Scientist: The target is the bacterial large ribosomal subunit protein bL9.

Target sequence: MKVILKESVDKLGRMGDLVEVSSGYARNYLIPKKLAVAATDKNVKALEHEKRLIAERQRKERRAAEELSQRIRQLSIHIPVQTGEEEGVAKIFGSVTSKDIVEALAKEGITVDKRNVLLEKPIKELGKFMVPIKLHPEVTVEVEVSVVKG

Starting binder: QSLFEEVLENFKERGDKEGEEKFRKAFADAEKKGEKITVEQVLKAVPDLSDLFQIILSMIFKANQ

Modelled complex:
């Protein structure tokens, strides 16, 4: 008996999978527990159509992320900061945060979510830093962040 | 391209004008609060969806995370 899973079921499949199971397992467990629905020809065709649309959109999003990744990889953003009055000191007054990086990228025409800027700690020194940017679950790129005297 | 447009198109394809309107309202309410709408919120706002449509919505929401 063919069923479509409503959620992931261990060793059977993931949500939206079409699987063949014993009629007893389907009728006495999967369907009554609302873990699956019976697979009619109409339901199967509708599900496969939607799966194809989702897959096409995901491929487009990944390609767009890969293209943006190449642009970011070639980029060096400059963030001017103030330093203390002690000469030769690399430390800055305040810090450079993910918000500052997002704003600097926006000036280059690149929009990213602050949550996708993977900065573990605010930058508190002058210099060049490589900061990972998550553009897509499968695409992460590092941007060069140059913290310079303003 | 967005979660909103993909879900809305699915309601339109099914001719469910009442469900479409309820979804629009639920989405607008979540936006006003600065929240990302969840599939659970949609199912709560539009409770009469077929099991198949619930599966399709769940797939769309998972793909948009």

Colleague: All structures and binding outcomes here are a model's predictions, not measurements.

Scientist: The first mutant has threonine in place of Ile55, glutamine in place of Met59, tryptophan in place of Ala63 and alanine in place of Asn64. What do the original residues touch?

Colleague: Ile55 rests on the target's Lys6 and Val37, and Met59 on its Met15, Leu47, Glu50, Lys51 and Ile54. The other two only graze the helix around target Arg57. The mutant is predicted to bind much worse, with no reliable placement. Making two buried positions polar may be responsible.

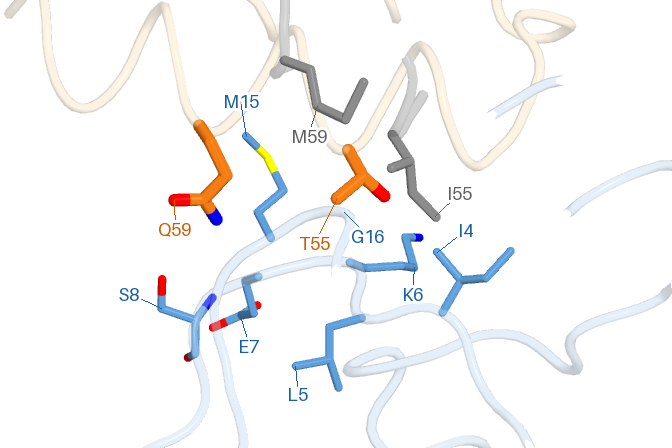
Glutamine in place of Met59 and threonine in place of Ile55, overlaid on the parent's pose near target Lys6 and Met15, with old side chains gray, new ones orange and target residues blue. In every panel, a dashed line is a polar contact in that particular model; the description keeps to bonds found in a majority of the models.

Scientist: What about histidine in place of Met59, with methionine in place of Lys62?

Colleague: Both original residues lie against target Met15. This pair is computed to be strongly unfavorable, and the pose is uncertain. A rigid, polar ring may suit that greasy patch poorly, though I can't separate the edits.

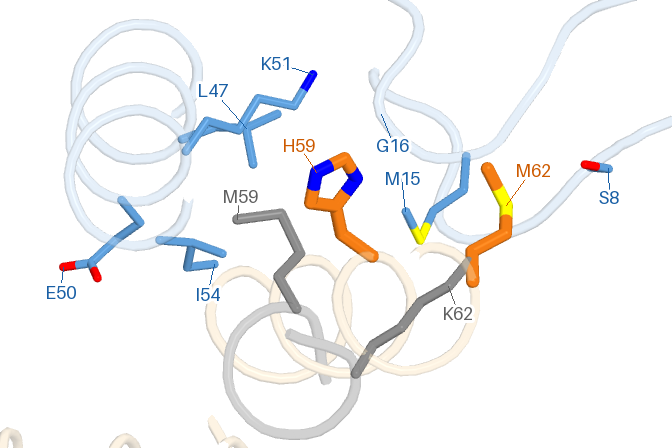
Histidine in place of Met59 and methionine in place of Lys62, near target Met15 and Leu47.

Scientist: And valine in place of Leu52?

Colleague: Leu52 sits against target Asn43. Predicted binding is about unchanged, so the parent sequence stays. Valine still reaches Asn43, although binder Met59 loses touch with target Met15. A smaller aliphatic residue seems sufficient here.

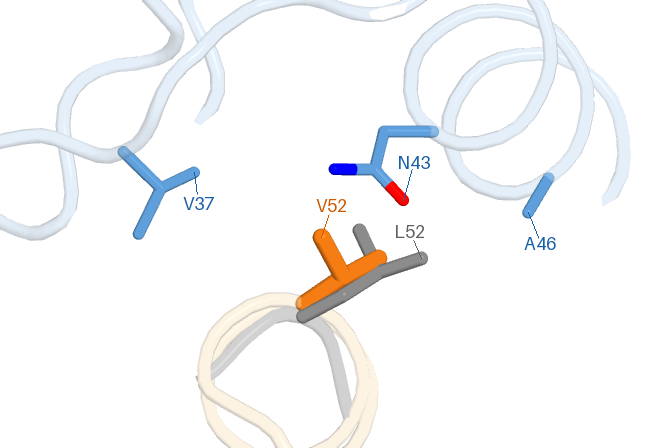
Valine in place of Leu52, beside target Asn43 and Ala46.

Scientist: Take leucine in place of Asn10, tryptophan in place of Ile55, and tyrosine in place of both Ile60 and Asn64.

Colleague: Ile55 meets target Lys6 and Val37, and Ile60 meets target Ile54. The asparagines just brush target Glu50 and Arg57, respectively. By the model, this mutant is far less likely to bind, and no convincing pose emerges. So many large rings on one helix may crowd the interface.

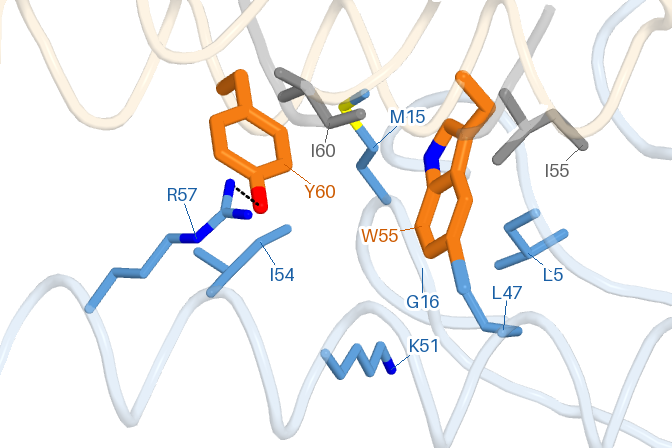
Tryptophan in place of Ile55 and tyrosine in place of Ile60, near target Met15, Leu47 and Ile54.

Scientist: How about histidine in place of Asp51 and aspartate in place of Asn64?

Colleague: Asp51 forms a salt bridge with target Lys6 and touches Val37, while Asn64 hardly reaches the target. These edits are predicted to impair binding, leaving the placement unclear. Losing the negative charge beside Lys6 is a plausible cause.

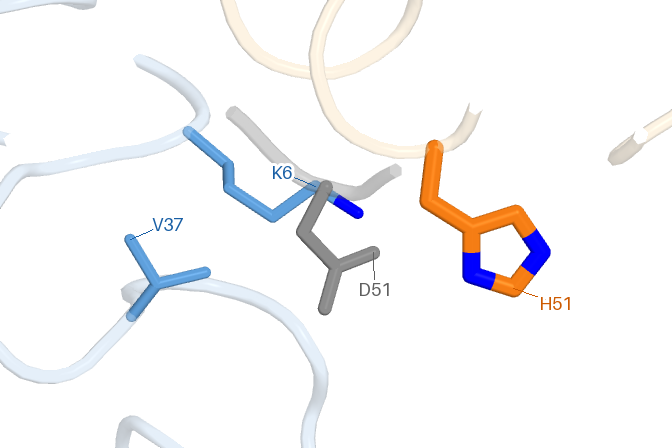
Histidine in place of Asp51, overlaid on the parent's pose beside target Lys6 and Val37.

Scientist: What does phenylalanine in place of Ile55 do alone?

Colleague: It replaces the side chain nestled against target Lys6 and Val37. The mutant is inferior by the score and has no dependable pose. Both residues are hydrophobic, so I suspect the ring's size or shape.

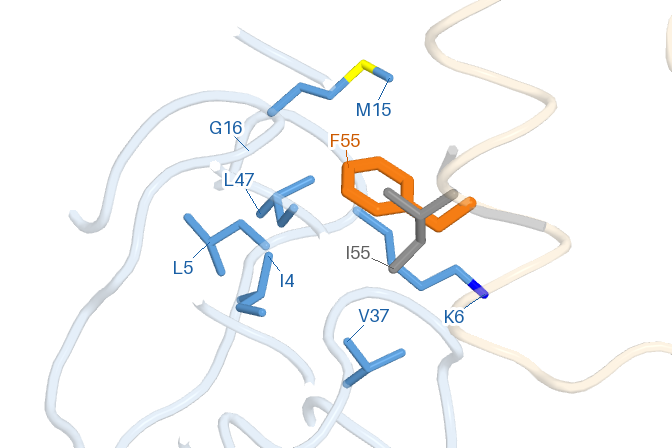
Phenylalanine in place of Ile55, near target Ile4, Lys6 and Val37.

Scientist: Consider alanine in place of Glu6, tyrosine in place of Leu52, isoleucine in place of Gln54 and valine in place of Ile60.

Colleague: Binder Glu6 pairs with target Arg57 but also lies near the like-charged Glu50. Leu52 touches target Asn43, Gln54 skims target Lys6, and Ile60 touches target Ile54. The combination is predicted to bind far worse. Without a trustworthy pose, the lost salt bridge and the bulky tyrosine are only suspects.

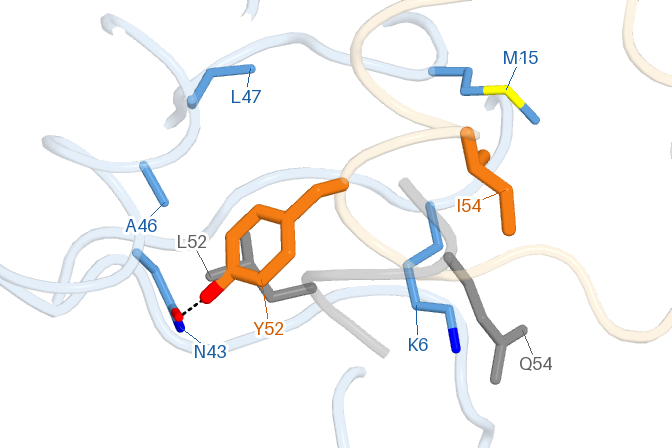
Tyrosine in place of Leu52 and isoleucine in place of Gln54, near target Lys6 and Asn43.

Scientist: And valine in place of Ser58?

Colleague: Ser58 lies against Met15 in a target loop. The edit is computed to be unfavorable, with the binder's position unresolved. Valine might seem a natural partner for methionine, but its branched side chain may need more room, and it is a mediocre helix former.

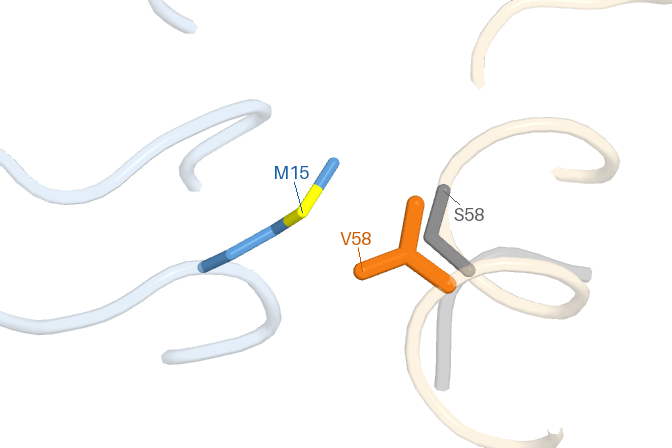
Valine in place of Ser58, beside target Met15.

Scientist: What happens with arginine in place of Asn10?

Colleague: Asn10, on the binder's first helix, scarcely reaches target Glu50. This mutant is predicted to bind better and becomes the parent sequence. Arginine lies along Glu50 and forms a salt bridge with it. Its length and positive charge probably help, since that glutamate otherwise faces the binder's acidic Glu6 and Glu13.

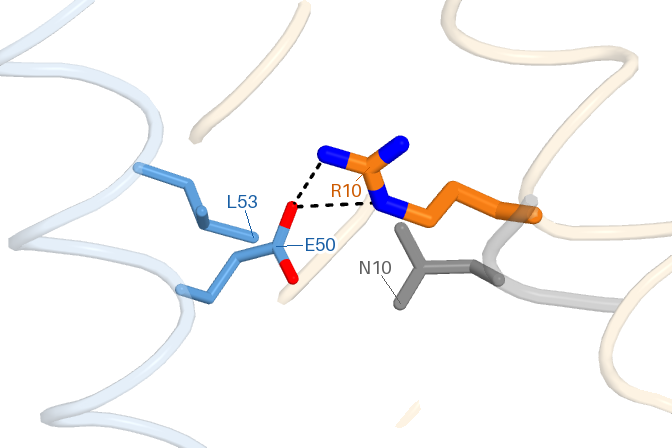
Arginine in place of Asn10, near target Glu50 and Leu53.

Scientist: Then aspartate in place of Gln54?

Colleague: In the new parent sequence, Gln54 hydrogen-bonds to target Lys6. The edit is predicted to impair binding severely, and no firm pose remains. Although aspartate could attract lysine, it may be too short here, or repel binder Asp51 one turn away.

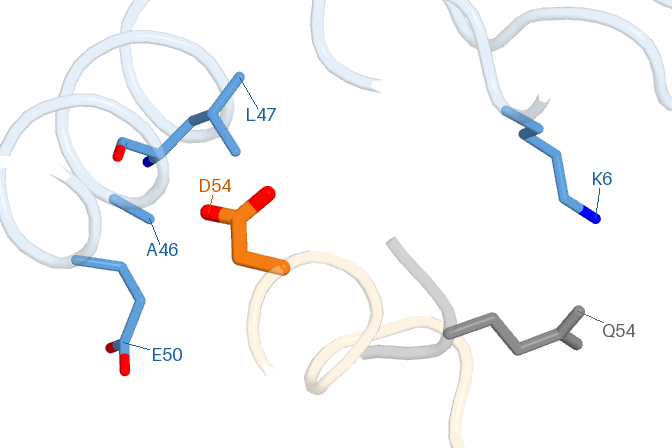
Aspartate in place of Gln54, overlaid on the parent's pose, with target Lys6 and Leu47.

Scientist: What about proline in place of Arg10?

Colleague: Arg10 supplies the salt bridge to target Glu50. By the model, the mutant is less likely to bind. Proline makes only glancing contact with Glu50, so the lost charge pair is a likely reason, and proline may also distort the helix.

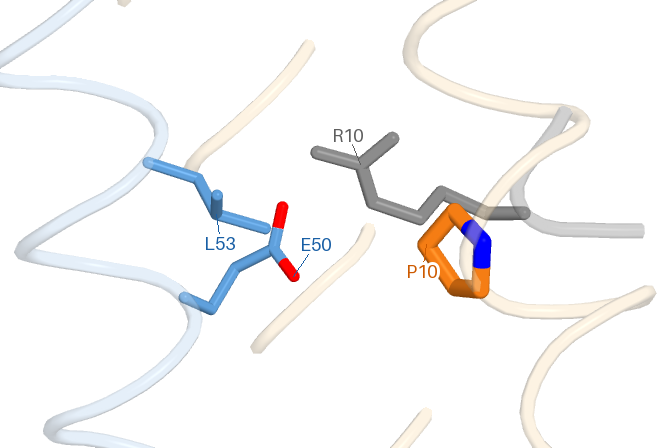
Proline in place of Arg10, near target Glu50 and Leu53.

Scientist: Suppose we have arginine in place of Leu52, leucine in place of Gln54, threonine in place of Ser58 and phenylalanine in place of Ile60.

Colleague: The first three contact target Asn43, Lys6 and Met15, respectively, while Ile60 now only skirts target Glu50 and Ile54. This mutant is greatly inferior by the score, with no credible placement. Leucine cannot keep the side-chain hydrogen bond, and threonine branches as valine does, but any of the edits could contribute.

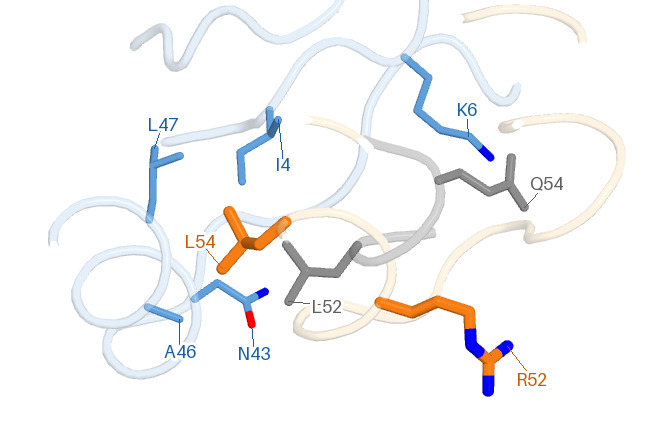
Arginine in place of Leu52 and leucine in place of Gln54, near target Lys6 and Asn43.

Scientist: And asparagine in place of Gln1?

Colleague: Gln1 has no lasting contact with the target. Computed binding is essentially the same, and the edit isn't kept. Asparagine also stays clear, as might be expected at a loose chain end. Binder Met59 loses contact with target Glu50, without evident cost.

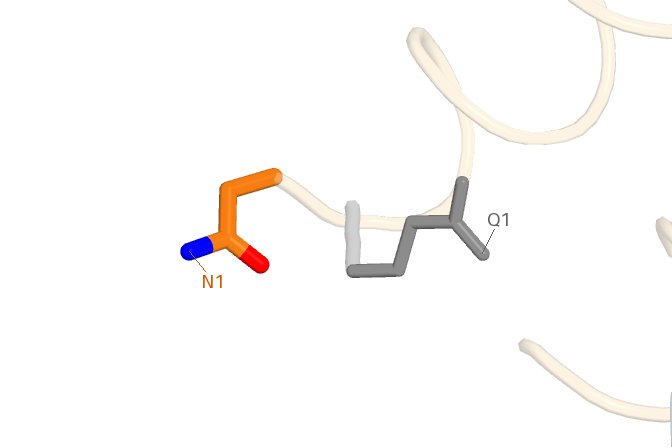
Asparagine in place of Gln1, with the old binder overlaid on the new pose and no target residue close enough to draw.

Scientist: How about aspartate in place of Ile55, glycine in place of Ser58, leucine in place of Met59 and lysine in place of Ile60?

Colleague: Ile55 touches target Lys6, Ser58 touches target Met15, and Met59 spans from Met15 to the target's helix, which Ile60 grazes. The set is computed to be highly unfavorable and gives no settled pose. Charges at hydrophobic positions could be costly, and glycine tends to loosen helices.

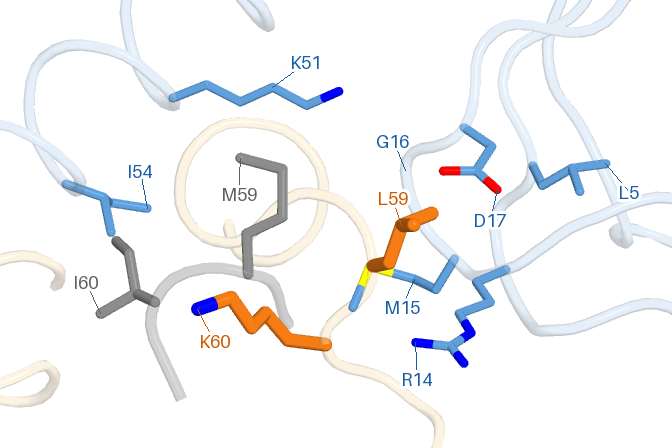
Leucine in place of Met59 and lysine in place of Ile60, overlaid on the parent's pose near target Met15 and Ile54.

Scientist: What of serine in place of Ala63 with phenylalanine in place of Asn64?

Colleague: Ala63 has a backbone hydrogen bond with target Gln58, and Asn64 makes no consistent contact. The pair is predicted to improve binding greatly, and both edits enter the parent sequence. Serine hydrogen-bonds to target Arg57, while phenylalanine lies against the same arginine. Binder Ile60 also gains contact with target Glu50 as Met59 loses it. Aromatic rings pair well with arginine, so the two edits may anchor the helix end together, but neither is tested alone.

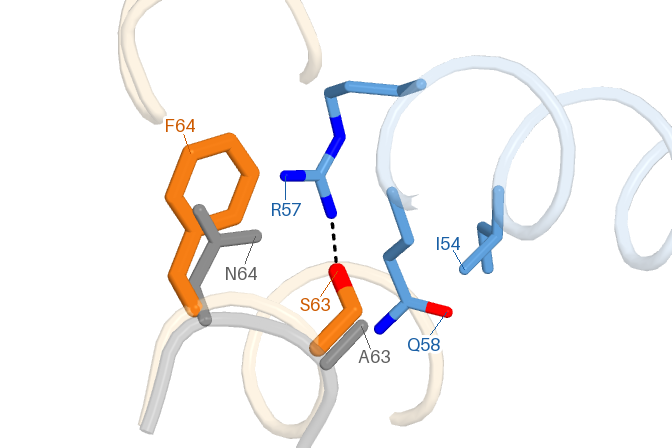
Serine in place of Ala63 and phenylalanine in place of Asn64, near target Ile54, Arg57 and Gln58.

Scientist: Now tyrosine in place of Gln1 and glutamate in place of Ser63?

Colleague: Gln1 here brushes target Arg57 and Glu61, and Ser63 holds the hydrogen bond to Arg57. The model makes this mutant much less likely to bind. Tyrosine finds no stable contact. Glutamate trades the Arg57 bond for contact with target Ile54 and a backbone hydrogen bond with Gln58. Elsewhere, binder Glu6 pairs with Arg57, Phe64 reaches Ile54, and Ile60 leaves Glu50. The lost serine bond may matter, but these mixed shifts don't explain so large a drop.

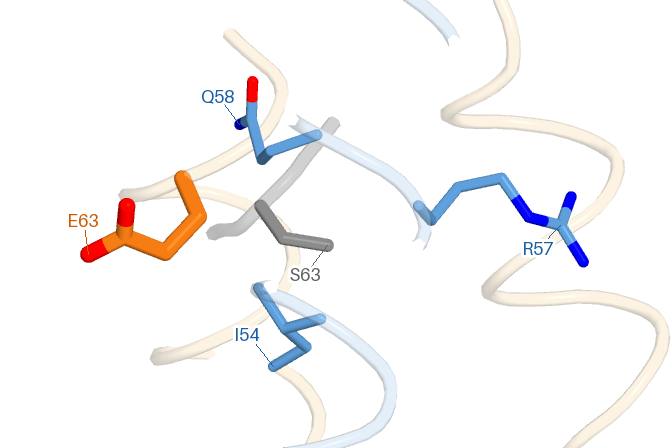
Glutamate in place of Ser63, near target Ile54, Arg57 and Gln58.

Scientist: And isoleucine in place of Leu52, valine in place of Ile55, leucine in place of Met59 and glutamate in place of Lys62?

Colleague: On the target, Leu52 touches Asn43, Ile55 touches Ile4 and Lys6, and Lys62 touches Met15. Met59 reaches Met15, Leu47, Lys51 and Ile54. This mutant is superior by the score, so all four edits carry forward. Positions 52, 55 and 62 keep their partners, leucine retains only Met15 and Lys51, and binder Ile56 gains target Ala46. Compact hydrophobic residues may let the helix seat better, though the contacts single out no edit. Leucine at 59 also appears in an earlier mutant predicted to bind much worse, so its companions evidently matter.

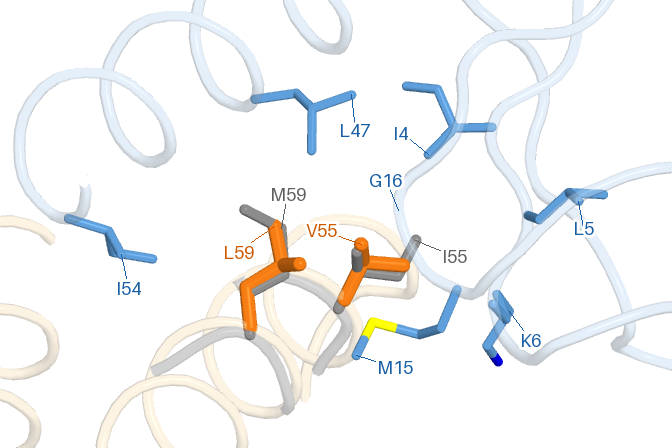
Leucine in place of Met59 and valine in place of Ile55, near target Ile4, Lys6 and Met15.

Scientist: Which design comes out best overall?

Colleague: That last mutant, which has a confidently modelled interface and is predicted to bind far better than the starting binder.

Its sequence: QSLFEEVLERFKERGDKEGEEKFRKAFADAEKKGEKITVEQVLKAVPDLSDIFQVILSLIFESFQ

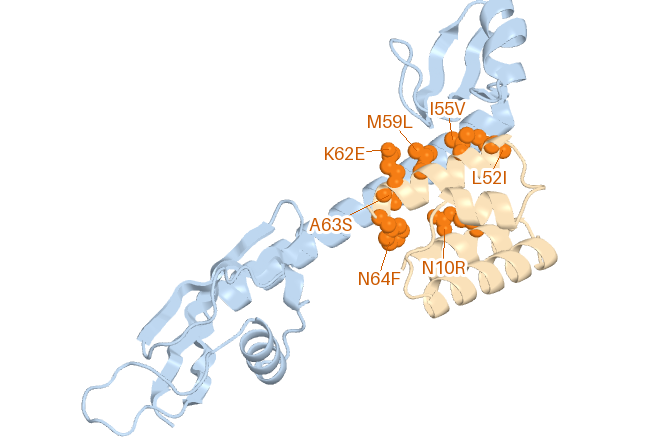
The final complex, with the target pale blue, the binder pale orange and side chains that differ from the start as orange spheres.

Scientist: So what does this target want from a binder?

Colleague: The predictions favor an interface carried by the binder's fourth helix, with moderately sized aliphatic residues at 52, 55, 56, 59 and 60. These cover target Ile4, Lys6, Met15 and the helix from Asn43 to Lys51. Small Ser58 and the longer Glu62 also lie against Met15.

Around that core, they favor Asp51 and Gln54 for target Lys6, a long positive side chain at 10 for target Glu50, and serine at 63 together with phenylalanine at 64 for target Arg57.

Single edits argue against phenylalanine at 55, valine at 58, aspartate at 54 and proline at 10. Less certainly, because the evidence comes from combined edits, the predictions disfavor polar residues at 55 and 59, large residues at 52, 60 and 63, and losing the negative charge at 51.